User: How does a nanobody grip a site where oily side chains lie among acids and amides, spread over helices and a loop? The target is an effector-associated domain-containing protein from Moorena.

Target sequence: MNTGNPPGYLLAQIESALCSAFPSEIKLEMMLEHQFNINLPQVASGDNLTEIVYKVVQDFNSSNSLEELINKALKENPNNSDLKAIAENFKITTSLINILLPLEKNLIK

Starting nanobody: EVQLQASGGGLVQAGGSLRLSCAASGRNFRIHPFAWFRQAPGKEREFVTAIYANGKPTSYTDSVKGRFTISRDNAKNTVYLEMNSLKPEDTAVYYCATKSRPSTDGLDEEESYAYWGQGTQVTVSS

Co-folded model of the target and the binder:
Amino acid sequence: MNTGNPPGYLLAQIESALCSAFPSEIKLEMMLEHQFNINLPQVASGDNLTEIVYKVVQDFNSSNSLEELINKALKENPNNSDLKAIAENFKITTSLINILLPLEKNLIK
Amino acid sequence: EVQLQASGGGLVQAGGSLRLSCAASGRNFRIHPFAWFRQAPGKEREFVTAIYANGKPTSYTDSVKGRFTISRDNAKNTVYLEMNSLKPEDTAVYYCATKSRPSTDGLDEEESYAYWGQGTQVTVSS
């Protein structure tokens, strides 16, 4: 499904949206427990929220699960405009990659 | 390459105890659930128990409740099954499994798991 590495600007946008929607460690922790049964201190630690969010995004990216992260975060905070925006942009960008990647492989072959 | 290495099986008398380990490599699974399944001779593989990423057990199949305990150590990327008061009907190959994604849907369904260990034989004599 979503198997590629998203562009760095999209990762940064996801991180920023998570910081906006969950502006403290405890709010981020609650989302991860409610939506994923994940204990934040066991997954990520850092000096500040930005660093912790970066590590969380890296874990989900390496599991090809950024879409699930965005969708569940939006479920937890459905009125956050930054989450709404990244949910849309992520779908558009990944759809374009899925269309273009087979064309590129056919040209190489 | 992702690999799950199950170990700790063996031959034990009824009433005895064993501790199974399942070490994952090639990827970190600290945000993923894990499960144990088992397959007795001539039977289909059956769900035993699962554990959430936060270390809370899900449920246990009825025949092992109170005797088996699942746990995990995220720092070692490893899940365990402590088996006490073993019975001959616990004789089986025990398989650990995990999902490719952190979803908690279908934890008792074999089909929801992407990665499987090779299994470790547990034999309980009377």

Reply: It has to cover the oily surface while finding partners for the polar groups it buries. Every structure and binding effect here is computed, not measured.

With each chain numbered sequentially, binder Ile31 in CDR1 rests against target Ile38, Val43, Asp59 and Phe60. CDR2 meets the target's Asn37 to Asn39 loop, and binder Pro102 in CDR3 lies against target Phe36, Phe60 and Ser65. All mutations are in the binder, and each variant is compared with the baseline, the best design so far.

User: Can Arg30 to Lys be regarded as beneficial for engaging the target?

Reply: Yes, it is predicted to be beneficial, and it joins the baseline. This CDR1 position keeps its salt bridge to target Asp59, while lysine also touches target Val43 and hydrogen bonds to its backbone. That apparently outweighs the loss of binder Arg101's contacts with target Glu68, including a salt bridge.

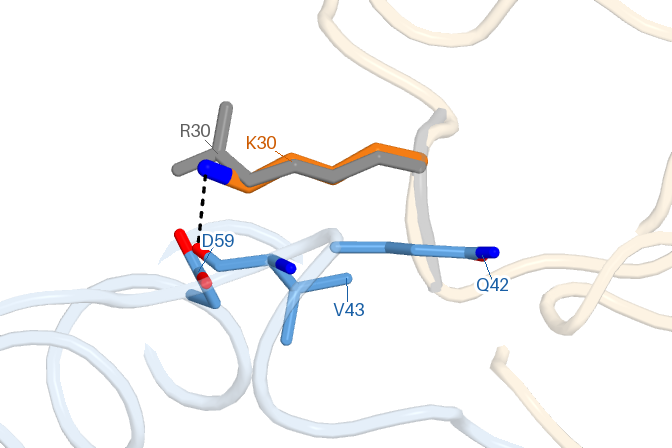
Arg30 to Lys, with the old side chain gray, the new one orange, and target Gln42, Val43 and Asp59 blue. In every panel, a dashed line is a polar contact in that particular model; the text goes by what most predictions agree on, which may be fewer bonds.

User: Suppose someone changes Ser103 to Leu. Is that an upgrade?

Reply: No, the prediction is more of a wash, so serine stays. In CDR3, Ser103 only grazes target Glu68, whereas leucine packs against it. Binder Arg101 regains its salt bridge, but binder Pro102 leaves target Phe36, and these changes may cancel.

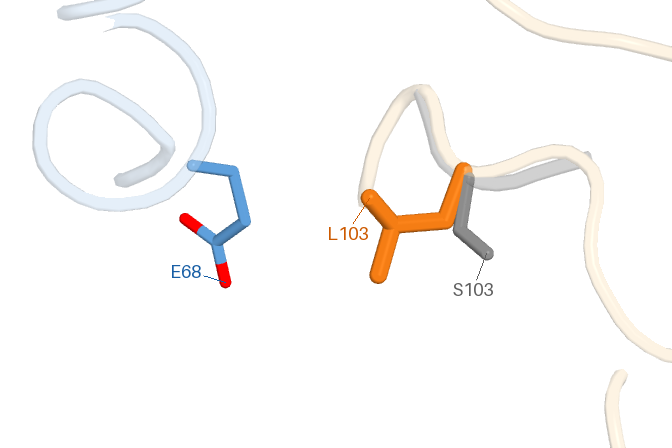
Ser103 to Leu beside target Glu68.

User: Is the Ser103 to Lys variant going to bind worse?

Reply: Yes, it is expected to bind worse. Lysine adds packing and a salt bridge with target Glu68, yet binder Pro102 again loses target Phe36. The new charge pair may not repay the cost of desolvating and ordering a lysine.

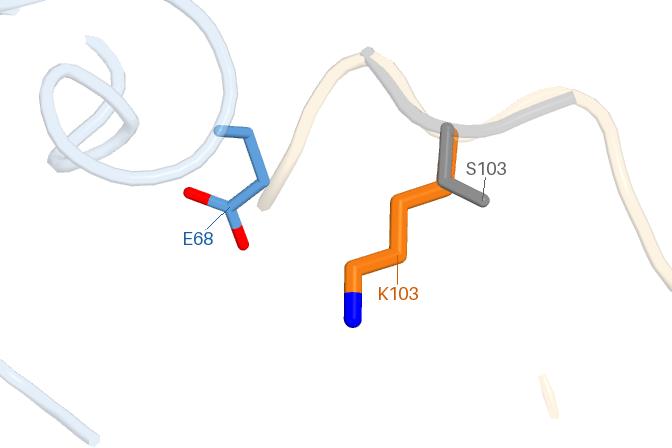
Ser103 to Lys beside target Glu68.

User: Should Ala53 to Glu with Ser103 to Thr be considered a gain-of-binding variant?

Reply: No, predicted binding falls sharply. Ala53 in CDR2 sits against target Ile38, an oily neighbor that may suit a carboxylate poorly. The variant cannot be placed reliably on the target, though, and neither mutation can be singled out.

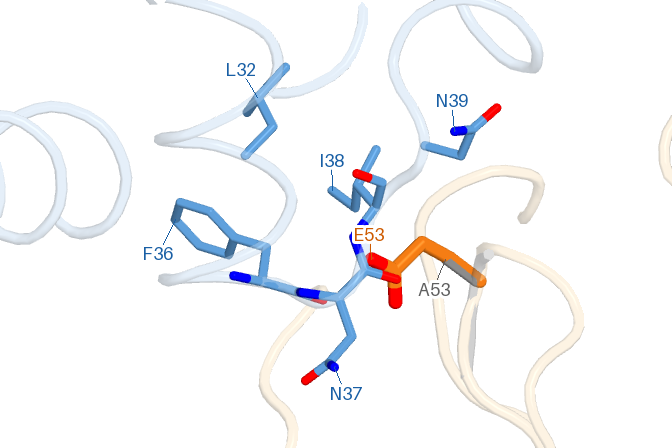
Ala53 to Glu, overlaid on the earlier design's pose, with target Leu32, Phe36, Asn37, Ile38 and Asn39.

User: Is it correct to say that Tyr52 to Gln with Ser100 to Ile outperforms the baseline?

Reply: No, it is predicted to underperform by far. In the baseline, Tyr52 in CDR2 leans on target Asn37, and Ser100 in CDR3 brushes target Ser63. Losing the ring or adding bulk could each hurt, but no trustworthy complex emerges to tell them apart.

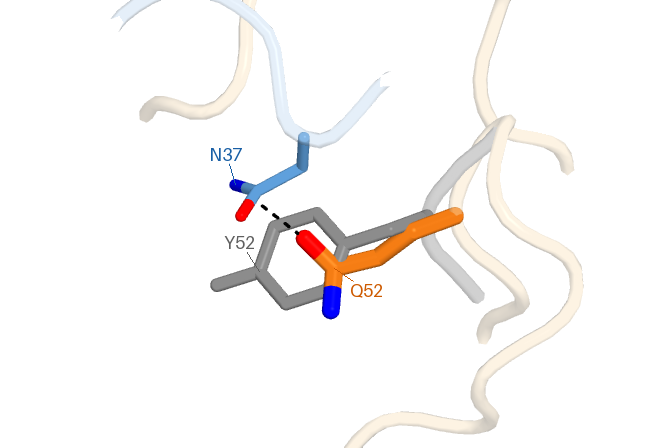
Tyr52 to Gln beside target Asn37.

User: Can Lys30 to Val be regarded as beneficial?

Reply: No, it is modelled as detrimental. Valine still touches target Val43 but gives up the backbone hydrogen bond and the salt bridge to target Asp59, suggesting that lysine's charged tip matters.

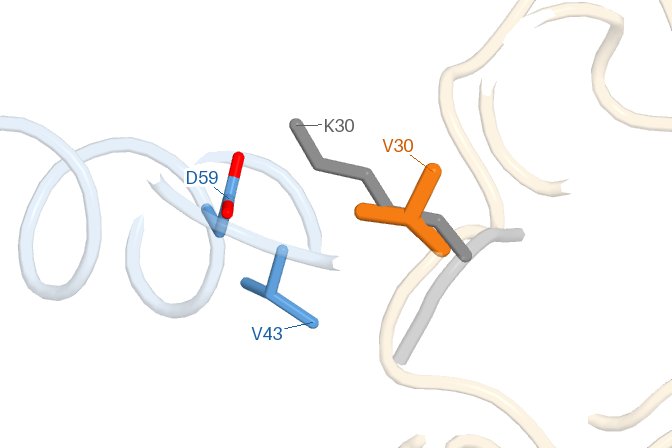
Lys30 to Val with target Val43 and Asp59.

User: Suppose Tyr52 to Arg and Asn54 to Ile go in together. Is that an upgrade?

Reply: No, a large predicted downgrade. Asn54 in CDR2 hydrogen bonds to target Glu33, pairs backbone to backbone with target Asn37, and nestles along that loop. Isoleucine's side chain cannot hydrogen bond, and arginine replaces the ring lying on Asn37. Either could be responsible, and the new contacts are uncertain.

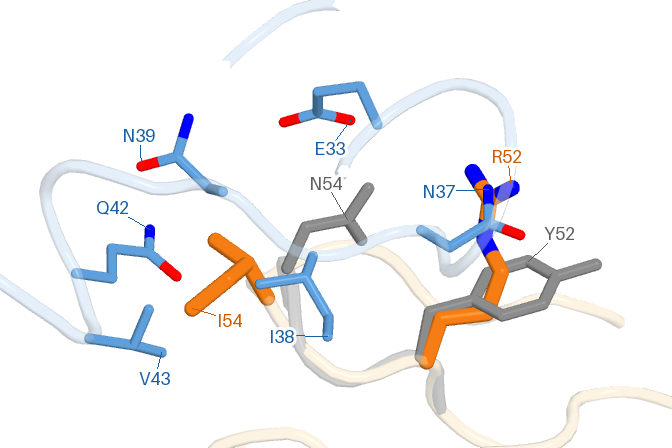
Tyr52 to Arg and Asn54 to Ile, overlaid on the earlier design's pose, with target Glu33, Asn37, Ile38, Asn39, Gln42 and Val43.

User: Is Ala53 to Lys with Thr104 to Gly going to bind worse?

Reply: Yes, far worse in the prediction, with no dependable binding geometry. Lysine puts a long, charged chain where alanine meets target Ile38, and glycine removes the CDR3 side chain resting on target Asn37. Both are plausible costs.

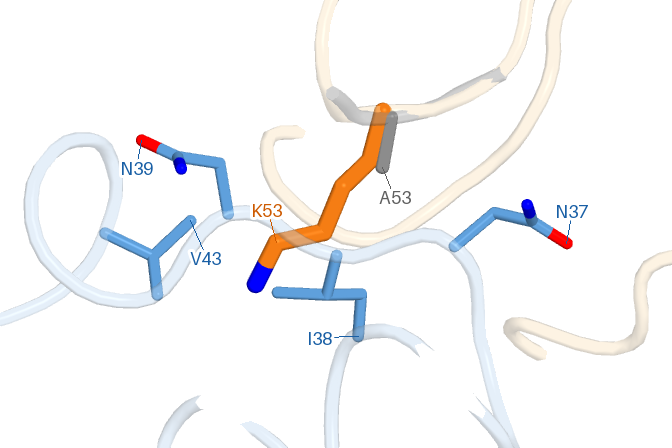
Ala53 to Lys, overlaid on the earlier design's pose, with target Asn37, Ile38, Asn39 and Val43.

User: Should Ser112 to Ala count as a gain of binding?

Reply: No, the computed effect is neutral, and serine stays. Neither residue makes lasting contact with the target from this part of CDR3.

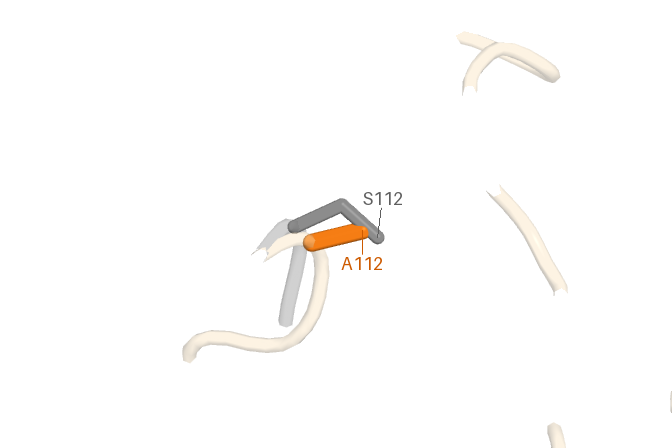
Ser112 to Ala, with no target residue near enough to draw.

User: Does Ile31 to Phe with Tyr52 to Gln outperform the baseline?

Reply: No, it is expected to underperform badly. Phenylalanine may crowd isoleucine's place among target Ile38, Val43, Asp59 and Phe60, while glutamine removes the ring from target Asn37. With two mutations and no reliable placement, the cause stays open.

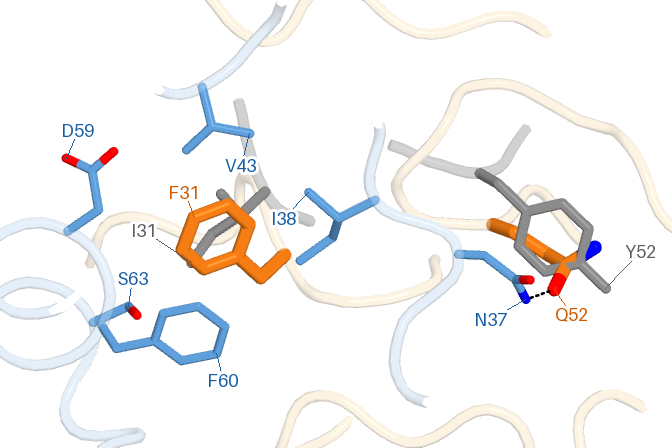
Ile31 to Phe and Tyr52 to Gln with target Asn37, Ile38, Val43, Asp59, Phe60 and Ser63.

User: Is Tyr52 to Leu beneficial for engagement?

Reply: No, it is predicted to be strongly detrimental. Leucine touches target Asn37 as tyrosine does, so the contacts do not explain the drop. Perhaps a flat ring covers that amide better than a branched chain.

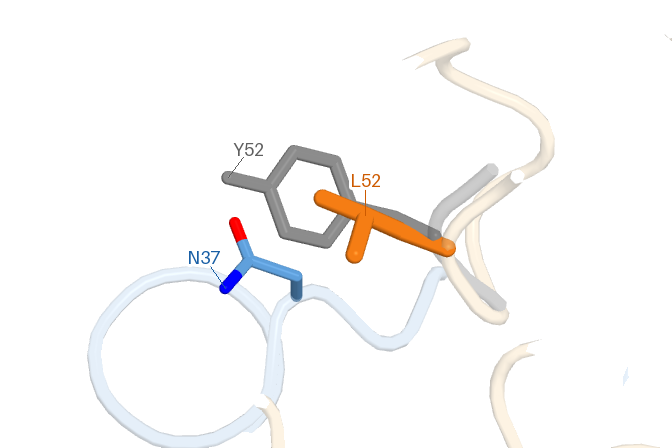
Tyr52 to Leu beside target Asn37.

User: Suppose someone changes Ile31 to Tyr. Would that be an upgrade?

Reply: No, a steep downgrade in modelled binding. Isoleucine's contacts around target Ile38 and Phe60 give way to no convincing arrangement at all. As the only mutation, this suggests that the patch cannot accommodate a large ring with a polar tip.

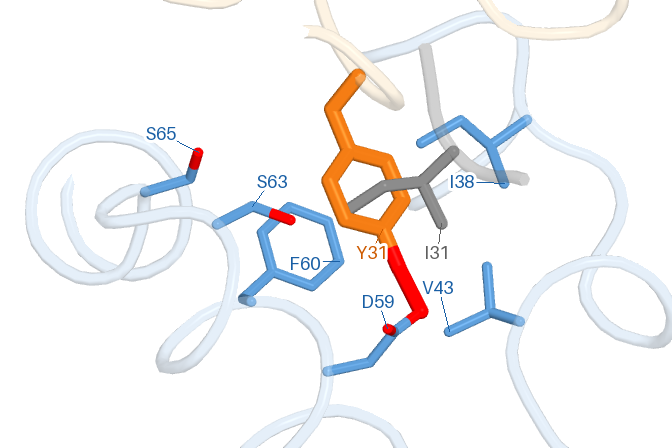
Ile31 to Tyr with target Ile38, Val43, Asp59, Phe60, Ser63 and Ser65.

User: Is Arg101 to Pro with Thr104 to Leu going to bind worse?

Reply: No, it is predicted to bind better, and both mutations enter the baseline. Position 101 trades a hydrogen bond to target Asn2 for packing against target Ser65 and Glu68. Leu104 extends threonine's contact with target Asn37 to Gln35 and Phe36. Binder Ser100 gains a hydrogen bond to the backbone of target Ser63, while binder Pro102 releases target Ser65. A stiffer CDR3, broader packing or both may help.

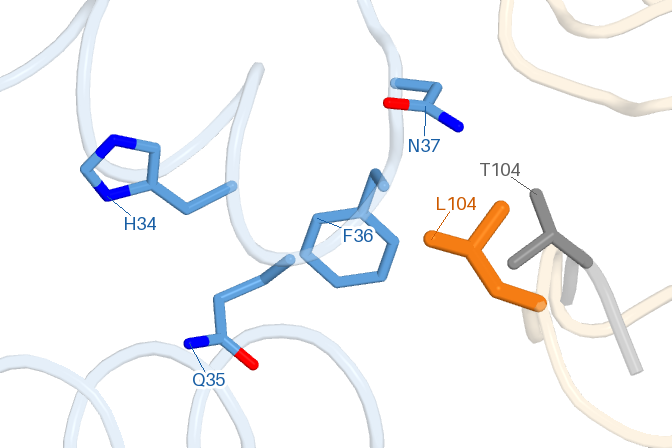
Thr104 to Leu with target His34, Gln35, Phe36 and Asn37.

User: Should Ala53 to Ser with Leu104 to Asn be considered a gain-of-binding variant?

Reply: Yes, it gains predicted binding and becomes the baseline. Serine keeps alanine's contact with target Ile38. Asparagine still touches target Phe36, but replaces leucine's other packing with hydrogen bonds to target Asn37 and the Gln35 backbone. Pairing those polar groups is a plausible benefit, although serine may contribute too.

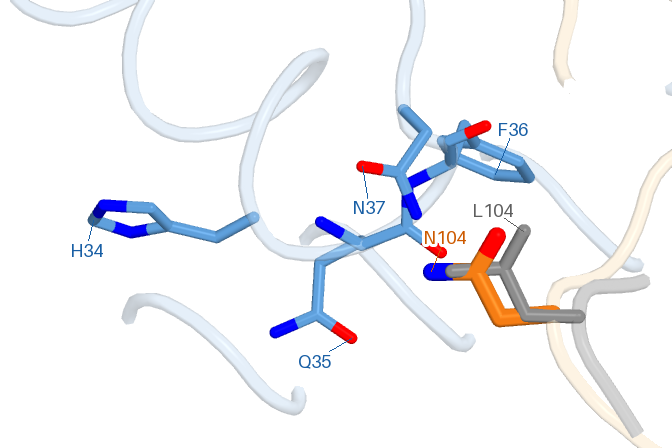
Leu104 to Asn with target His34, Gln35, Phe36 and Asn37.

User: Is it correct that Ser103 to Val outperforms this baseline?

Reply: No, its computed binding falls far short. Serine skims target Glu68 and Lys72, whereas valine settles against Glu68, and binder Pro102 loses target Phe36. Leucine causes that same loss with no net penalty in an earlier baseline, so it is an incomplete explanation. Branching next to the backbone may strain the present loop.

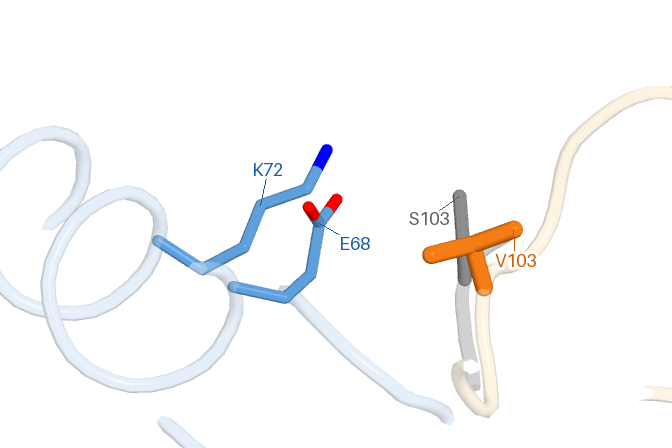
Ser103 to Val with target Glu68 and Lys72.

User: Can Lys56 to Ser with Asn104 to Thr be regarded as beneficial?

Reply: No, the pair is predicted to be highly detrimental. Threonine touches target Phe36 and Asn37 without asparagine's hydrogen bonds, and position 56 in CDR2 loses its faint contact with Asn37. The missing bonds are a reasonable suspect, but the effects are not separated.

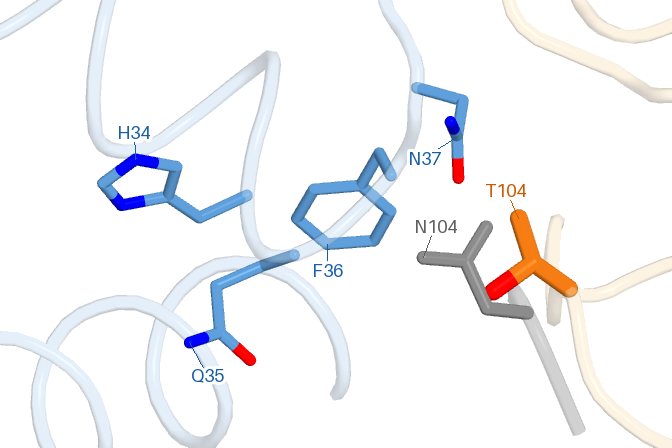
Asn104 to Thr with target His34, Gln35, Phe36 and Asn37.

User: Which design is best overall?

Reply: The one carrying Arg30 to Lys, Ala53 to Ser, Arg101 to Pro and Thr104 to Asn. It is predicted to bind far better than the start, with a confidently modelled interface.

Final nanobody: EVQLQASGGGLVQAGGSLRLSCAASGRNFKIHPFAWFRQAPGKEREFVTAIYSNGKPTSYTDSVKGRFTISRDNAKNTVYLEMNSLKPEDTAVYYCATKSPPSNDGLDEEESYAYWGQGTQVTVSS

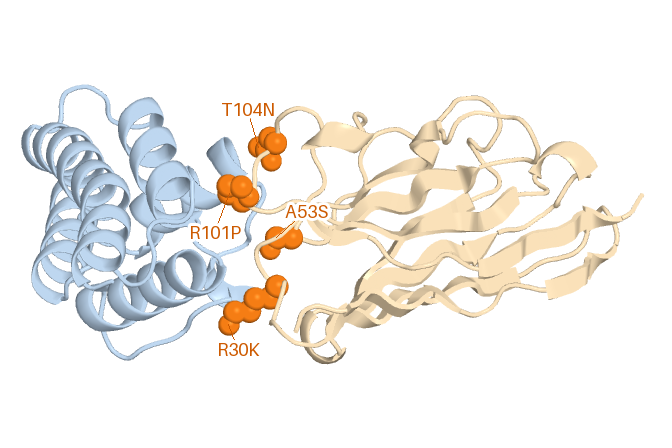
The final complex, with the target pale blue, the binder pale orange and side chains that differ from the start as orange spheres.

User: What does this target want from a binder?

Reply: In CDR1, the predictions favor aliphatic Ile31 on the oily patch, beside Lys30 reaching target Asp59 and the Val43 backbone. In CDR2, they favor aromatic Tyr52 against target Asn37. On evidence from paired mutations only, they also favor a small residue at binder position 53, hydrogen-bonding asparagines at 54 and 104, and proline at 101. Binder Pro102 covers target Phe36 and Phe60, while binder His32 and Asp105 pair with target Ser63 and Lys72, respectively.

They argue against large rings at binder position 31, losing the charge at 30 or the ring at 52, lysine or valine at 103 and, less certainly, charged residues at 53. An added contact, even a salt bridge, needs weighing against what its neighbors lose.